The target is caspase b-like isoform X2 from Osmeridae, possibly a single domain of it: MATFKLLKILEGLELKELKEFQWHLCQGADSFEAIPRGRMERLDRQDTVDLMVRKWPENAKAVTLEILRKMDQNGLAERLVVQSRA

The starting binder is a nanobody, numbered sequentially along its chain: EVQLVESGGGLVQPGGSLRLSCAASGRTFGVSYMGWYRQAPGKGRELVAGIFIRYRDTGYADSVKGRFTISRDNAKNTLYLQMNSLRPEDTAVYYCAFKLSREAVPPGEKSRYWGQGTLVTVSS

In silico complex, binder last:
Amino acid sequence: MATFKLLKILEGLELKELKEFQWHLCQGADSFEAIPRGRMERLDRQDTVDLMVRKWPENAKAVTLEILRKMDQNGLAERLVVQSRA
Amino acid sequence: EVQLVESGGGLVQPGGSLRLSCAASGRTFGVSYMGWYRQAPGKGRELVAGIFIRYRDTGYADSVKGRFTISRDNAKNTLYLQMNSLRPEDTAVYYCAFKLSREAVPPGEKSRYWGQGTLVTVSS
């Protein structure tokens, strides 16, 4: 489980950026199914990590990385890649 | 409602140790996450260490890894932070936070609780 590693990444987002991250979770992508918007309402960073890990036990890191890159959060994306190799 | 009370802060010399405690009272069923945060003067609050209960996953900020240890006593609903090899840059007000599972909390009620903070000063 990589729950704390994902939390450290989301702690790097400002509130506005966290809402954009959550919006991407609700849109979905070719690589992951959208999370219903009702599930995302009023979630903080810990809730968001828990939701992702419960939905994608094996892929939460990959989903997070994809969204960060879509948001041009390349510094946080690189940090997530490095954390996973340590 | 959950009430959190931190203790164990104080003045300590560089290289010293302190143990922080965070005692929880009130409704403590359904806790999903426990964490320590700190806020230095003029800075934002930053994550120091945390535990995701469901996954038994613990972790630390890079700046404290190897020096700080988070632990808990399930029976007493108490969270600890053992701080060793303290440095002047560790000076901050330390806060604990408990997070209840969203599933366990009715809509509209808060699920995150903070303590009042305990001051740690590391200085010669």

All structures here are computed, and so is every verdict on whether a change strengthens, weakens or maintains binding.

What does G59E, in the binder's CDR2, do?

Result: The variant is a far poorer predicted binder. G59 only grazes the target's F4, and with glutamate the complex cannot be placed reliably. A large, charged side chain probably fits badly beside that hydrophobic ring.

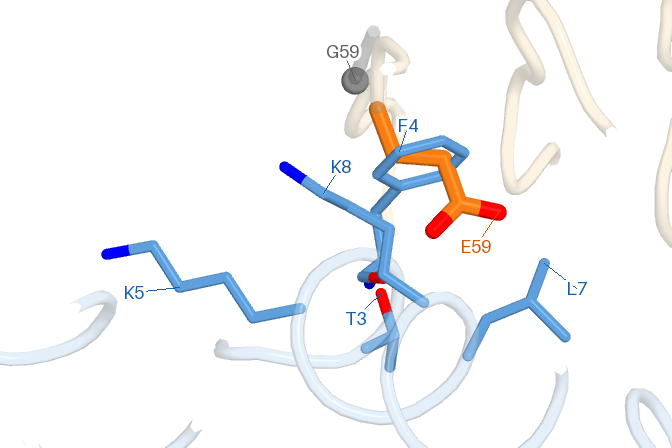
G59E laid onto the parent's pose near target T3, F4, L7 and K8, with the old side chain gray, the new one orange and target residues blue. Throughout, dashed lines are the polar contacts of just the one model drawn; the discussion ignores those that don't recur across predictions.

How does the CDR2 pair F52Y+D57Y fare?

Result: It is predicted to weaken binding greatly. In the parent sequence, F52 rests against target T3, F4, L7, Q46 and V49, while D57 hydrogen-bonds to T3 and to the backbone of T3 and F4. No dependable model emerges. Burying a hydroxyl or losing the aspartate's bonds could each be costly, and this variant cannot separate them.

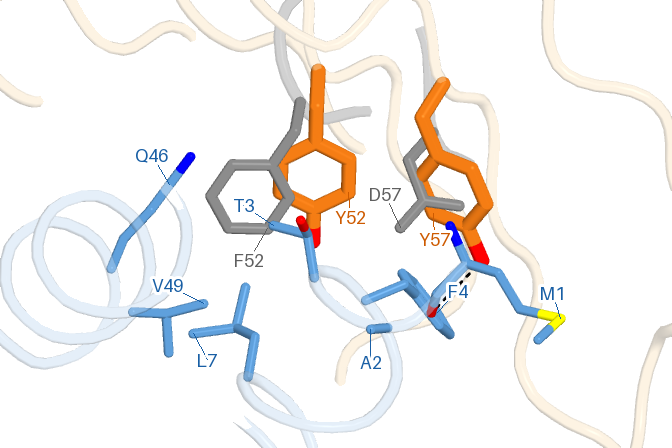
F52Y+D57Y beside target T3, F4, L7, Q46 and V49.

What happens with F52I?

Result: This variant comes out far behind in the prediction, its placement uncertain. Isoleucine is hydrophobic too, but shorter and branched, so the patch around target F4 and L7 seems to need the broad face of a ring.

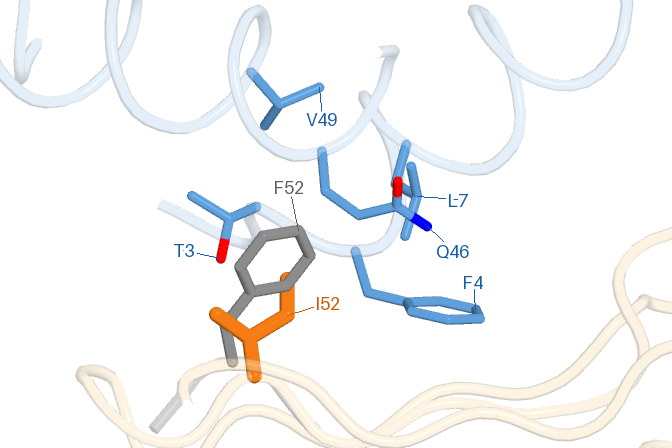
F52I beside target T3, F4, L7, Q46 and V49.

What is the effect of R112L, in CDR3?

Result: It is predicted to strengthen binding and enters the parent sequence. Arginine forms a salt bridge with target D44 and a hydrogen bond with Q46, whereas leucine only brushes both. A backbone hydrogen bond from binder Y60 to target K8 also disappears. These losses do not explain the gain, though they suggest that the arginine's bonds are dispensable.

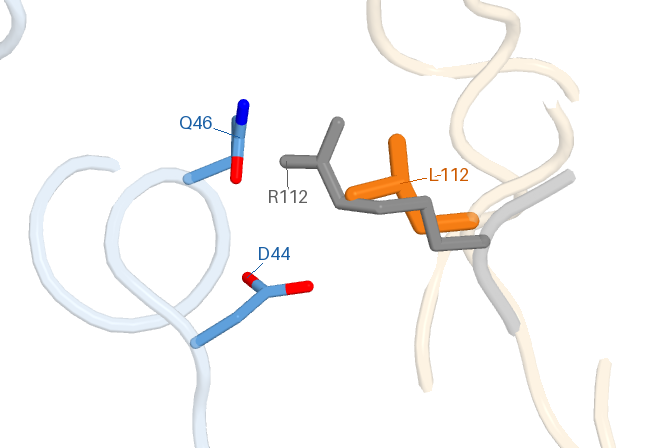
R112L beside target D44 and Q46.

And K99S, also in CDR3?

Result: The replacement is expected to hurt badly. K99 lies against target D44 and Q46 and forms salt bridges with D44 and D47. Serine has neither the reach nor the charge for this, and the variant finds no trustworthy binding position. With R112 gone, the lysine may be the main partner for these acids.

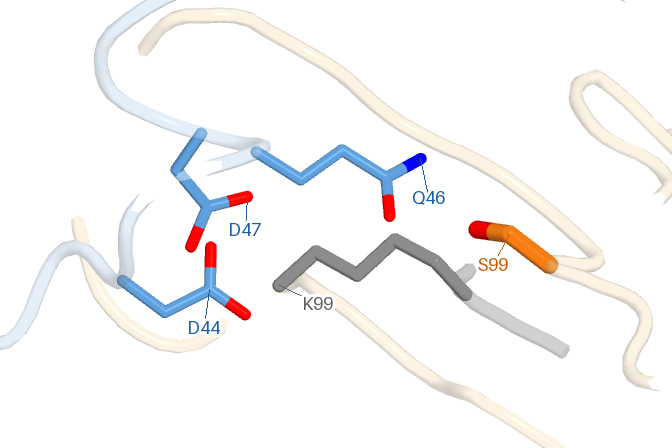
K99S beside target D44, Q46 and D47.

What does F52I+R102N do?

Result: The pair gives a much poorer predicted binder, with no reliable model of the complex. It removes the ring that covers target T3, F4, L7 and V49, along with a CDR3 arginine that just skims target D47. F52I has already done comparable harm alone, so little can be concluded about R102N.

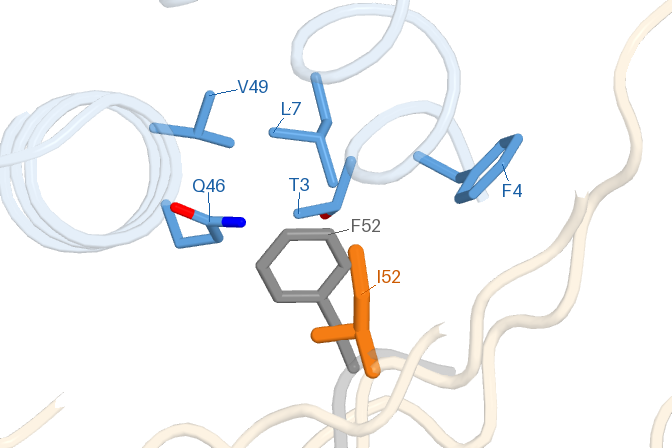
F52I beside target T3, F4, L7, Q46 and V49.

How does G50A, in CDR2, compare with the parent sequence?

Result: Predicted binding is about unchanged, and the replacement is not kept. The added methyl group turns a glancing contact with target F4 into real packing. Binder E46 gains a salt bridge to target K8, and the binder's L47 backbone gains a hydrogen bond to it. However, F52 leaves target V49 and D57 loses its bonds to T3, so gains and losses may cancel.

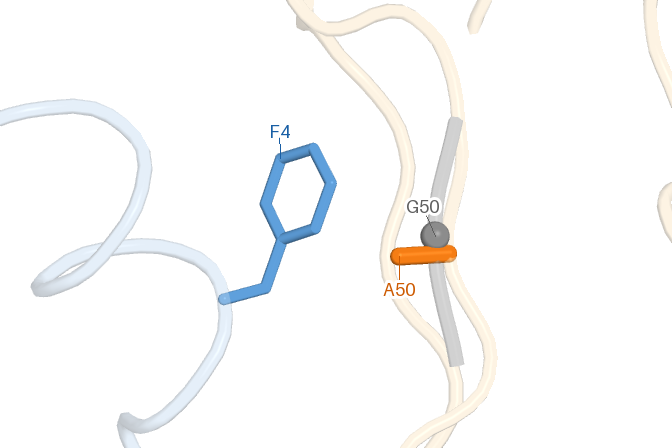
G50A beside target F4.

What does F52I do alone, now that the parent sequence carries L112?

Result: It comes out far behind in the prediction. The phenylalanine's contacts with target T3, F4, L7 and V49 give way to an unresolved arrangement. The CDR3 change evidently does not relieve the dependence on this ring.

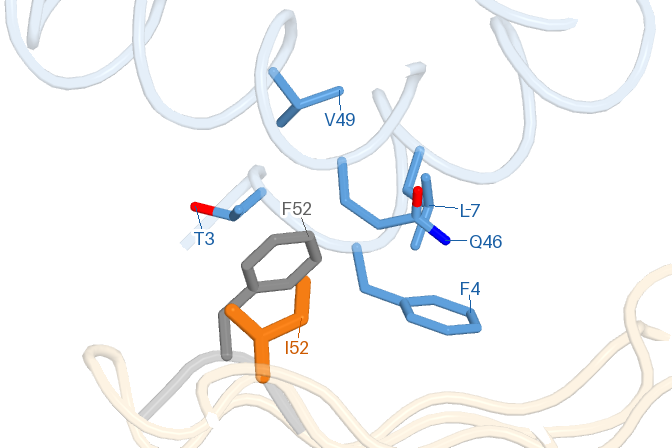
F52I beside target T3, F4, L7, Q46 and V49.

What follows from Y55R, in CDR2?

Result: Binding is predicted to weaken. Tyrosine sits against target T3 and V53 and hydrogen-bonds to D50, including its backbone. Arginine keeps only V53. Binder D57 picks up a bond to the backbone of target M1, while F52 loses V49. Reduced packing, or a positive charge near the target's R54, may be responsible.

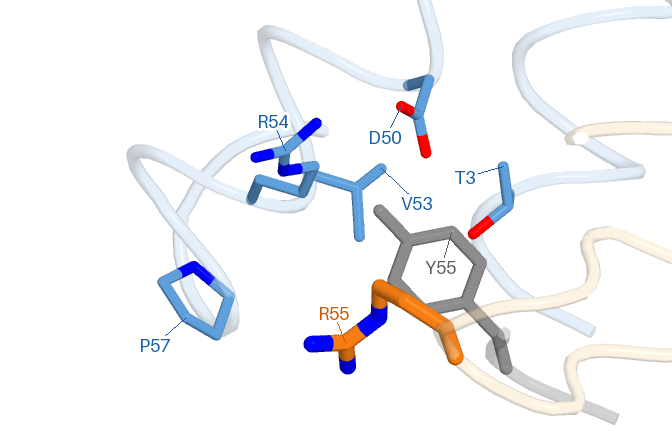
Y55R beside target T3, D50, V53 and R54.

How about Y55L+L100I, spanning CDR2 and CDR3?

Result: This variant is a better predicted binder, and both replacements join the parent sequence. Leucine gives up the hydrogen bonds to target D50 but nestles against T3, V53 and R54, suggesting that nonpolar contact is enough here. Binder position 100 makes no lasting target contact before or after. Binder R102 now meets target R42, while F52 loses V49 and D57 loses its bonds to the backbone of T3 and F4. Neither replacement is tested alone, so the credit belongs to the pair.

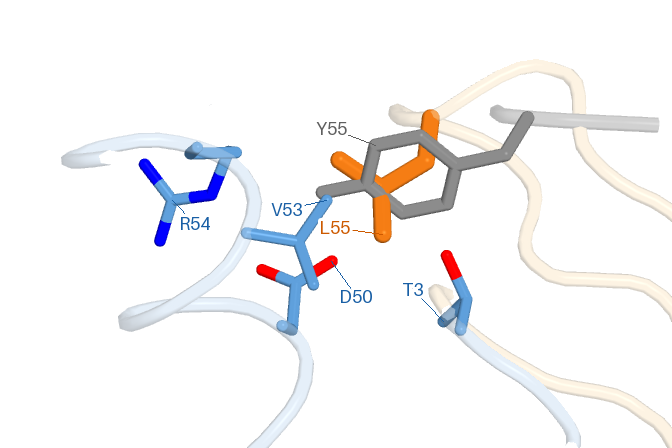
Y55L beside target T3, D50, V53 and R54.

What does K99Y do?

Result: It is predicted to weaken binding sharply. Tyrosine lies against target D44, Q46 and D47 and hydrogen-bonds to D47, but the lysine's salt bridges are gone. Binder R54 gains a salt bridge to D47, and L112 loses its packing with target Q46. Since both a small and a large neutral residue do poorly at 99, positive charge is probably what matters.

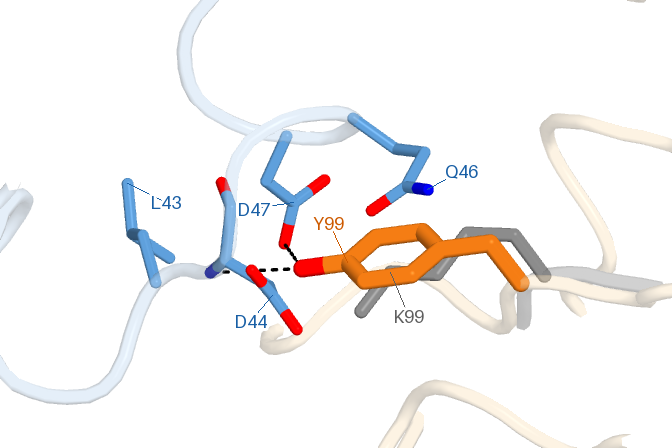
K99Y beside target D44, Q46 and D47.

What happens with S111R, in CDR3?

Result: The prediction puts it far behind. Serine makes only faint contact with target D44, and with arginine the binding position becomes uncertain. The contacts offer no explanation, but a nearby acid clearly does not guarantee a benefit from added positive charge.

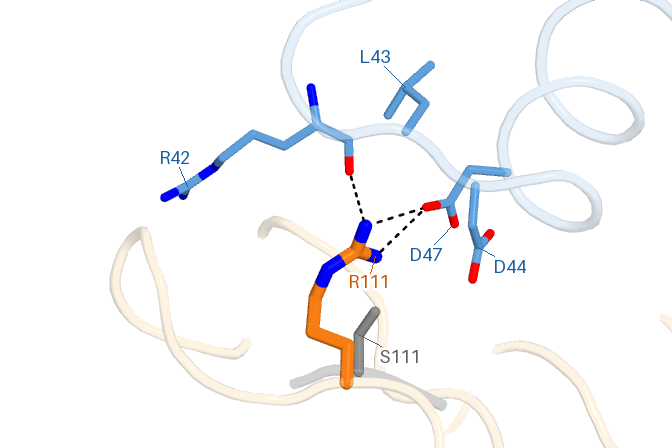
S111R beside target R42, L43, D44 and D47.

How does the CDR2 pair R54A+L55F fare?

Result: It draws level in the prediction and is not carried forward. Alanine removes the binder's salt bridge to target D50, but also a positive charge close to the target's own R54, which it now merely grazes. Phenylalanine extends the leucine's contacts to target M1 and D50. F52 regains V49, and D57 regains its bonds to the backbone of T3 and F4. Broader packing and less repulsion may offset the lost salt bridge.

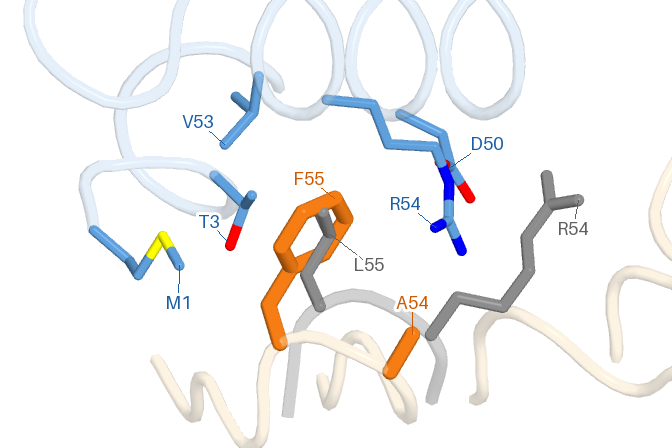
R54A+L55F beside target M1, T3, D50, V53 and R54.

What about F52L?

Result: Leucine here is expected to hurt greatly. The parent's ring covers target T3, F4 and L7, and the variant cannot be positioned with any certainty. As with isoleucine, hydrophobicity without the aromatic shape appears insufficient.

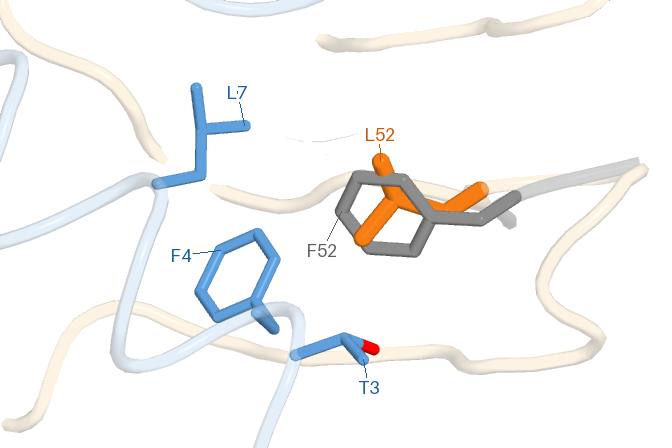
F52L beside target T3, F4 and L7.

What is the effect of L112Y?

Result: The variant is a far poorer predicted binder. Leucine in the current parent sequence rests on target Q46, while tyrosine only brushes D44 and Q46. Binder K99 loses its packing against both, although D57 regains a bond to the target's T3 backbone. The bulky ring may disturb the neighboring lysine.

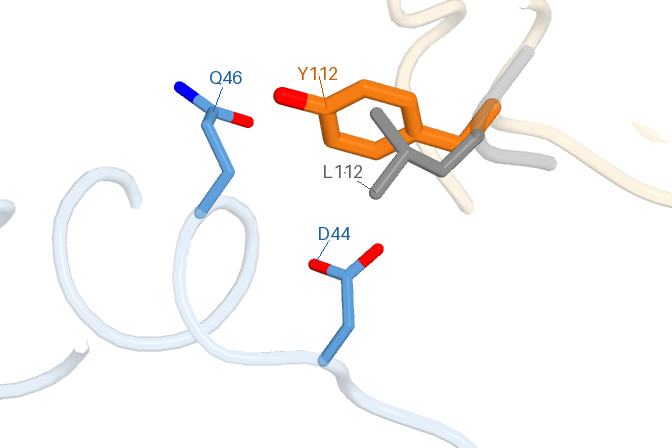
L112Y beside target D44 and Q46.

What does G50A do in a parent sequence carrying L55 and I100?

Result: It comes out ahead in the prediction and is kept. Alanine again fills in against target F4, which glycine hardly reaches, and the binder's framework Y37 gains contact with target E11. No contacts are lost this time, which may be why a previously neutral replacement now helps.

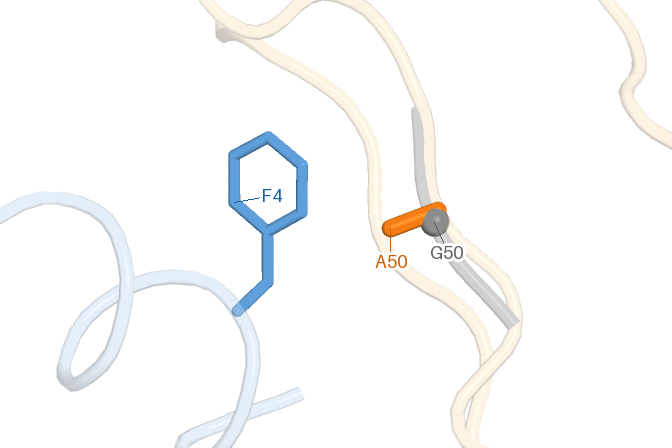
G50A beside target F4.

And A50G+K110E, in CDR2 and CDR3?

Result: The pair is expected to hurt, so the parent sequence stands. Glycine surrenders the packing on target F4, and binder Y37 loses its contact and hydrogen bond with E11. Binder D57 engages target T3 more fully, but R102 comes near the like-charged target R42. Binder position 110 has no steady target contact either way. Undoing G50A is a plausible cause, though K110E may contribute.

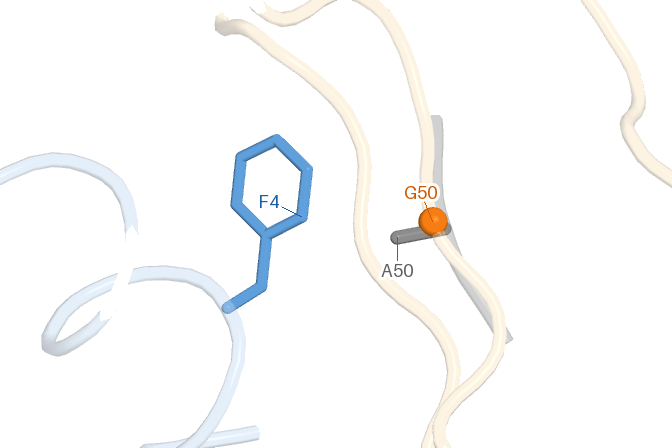
A50G beside target F4.

The best design carries G50A+Y55L+L100I+R112L and is a far better predicted binder than the start, with a confidently modelled interface: EVQLVESGGGLVQPGGSLRLSCAASGRTFGVSYMGWYRQAPGKGRELVAAIFIRLRDTGYADSVKGRFTISRDNAKNTLYLQMNSLRPEDTAVYYCAFKISREAVPPGEKSLYWGQGTLVTVSS

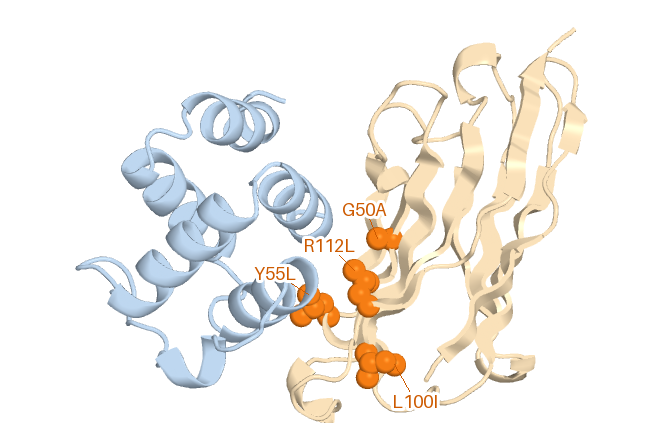
The final complex, with the target pale blue, the binder pale orange and side chains that differ from the start as orange spheres.

The predictions favor a binder that covers the target's helical patch of T3, F4 and L7 with closely fitting nonpolar side chains. Binder F52 is central, helped by a small alanine at 50 and by L47. Around them, Y33 contacts target L7 and Q46, Y37 hydrogen-bonds to E11 and Q46, and D57 to T3, though none of these supporting residues is varied alone.

At the target's acidic D44 and D47, the predictions favor the long, positive K99, with a leucine at 112 against Q46. Near target V53 and R54, they favor a hydrophobic residue at binder position 55: leucine, or phenylalanine in the company of R54A.

They argue against aliphatic residues at binder position 52, neutral ones at 99, glutamate at 59, arginine at 55 or 111, and tyrosine at 112. Against this target, a well-placed methyl group or charge seems to count for more than simply adding polar bonds.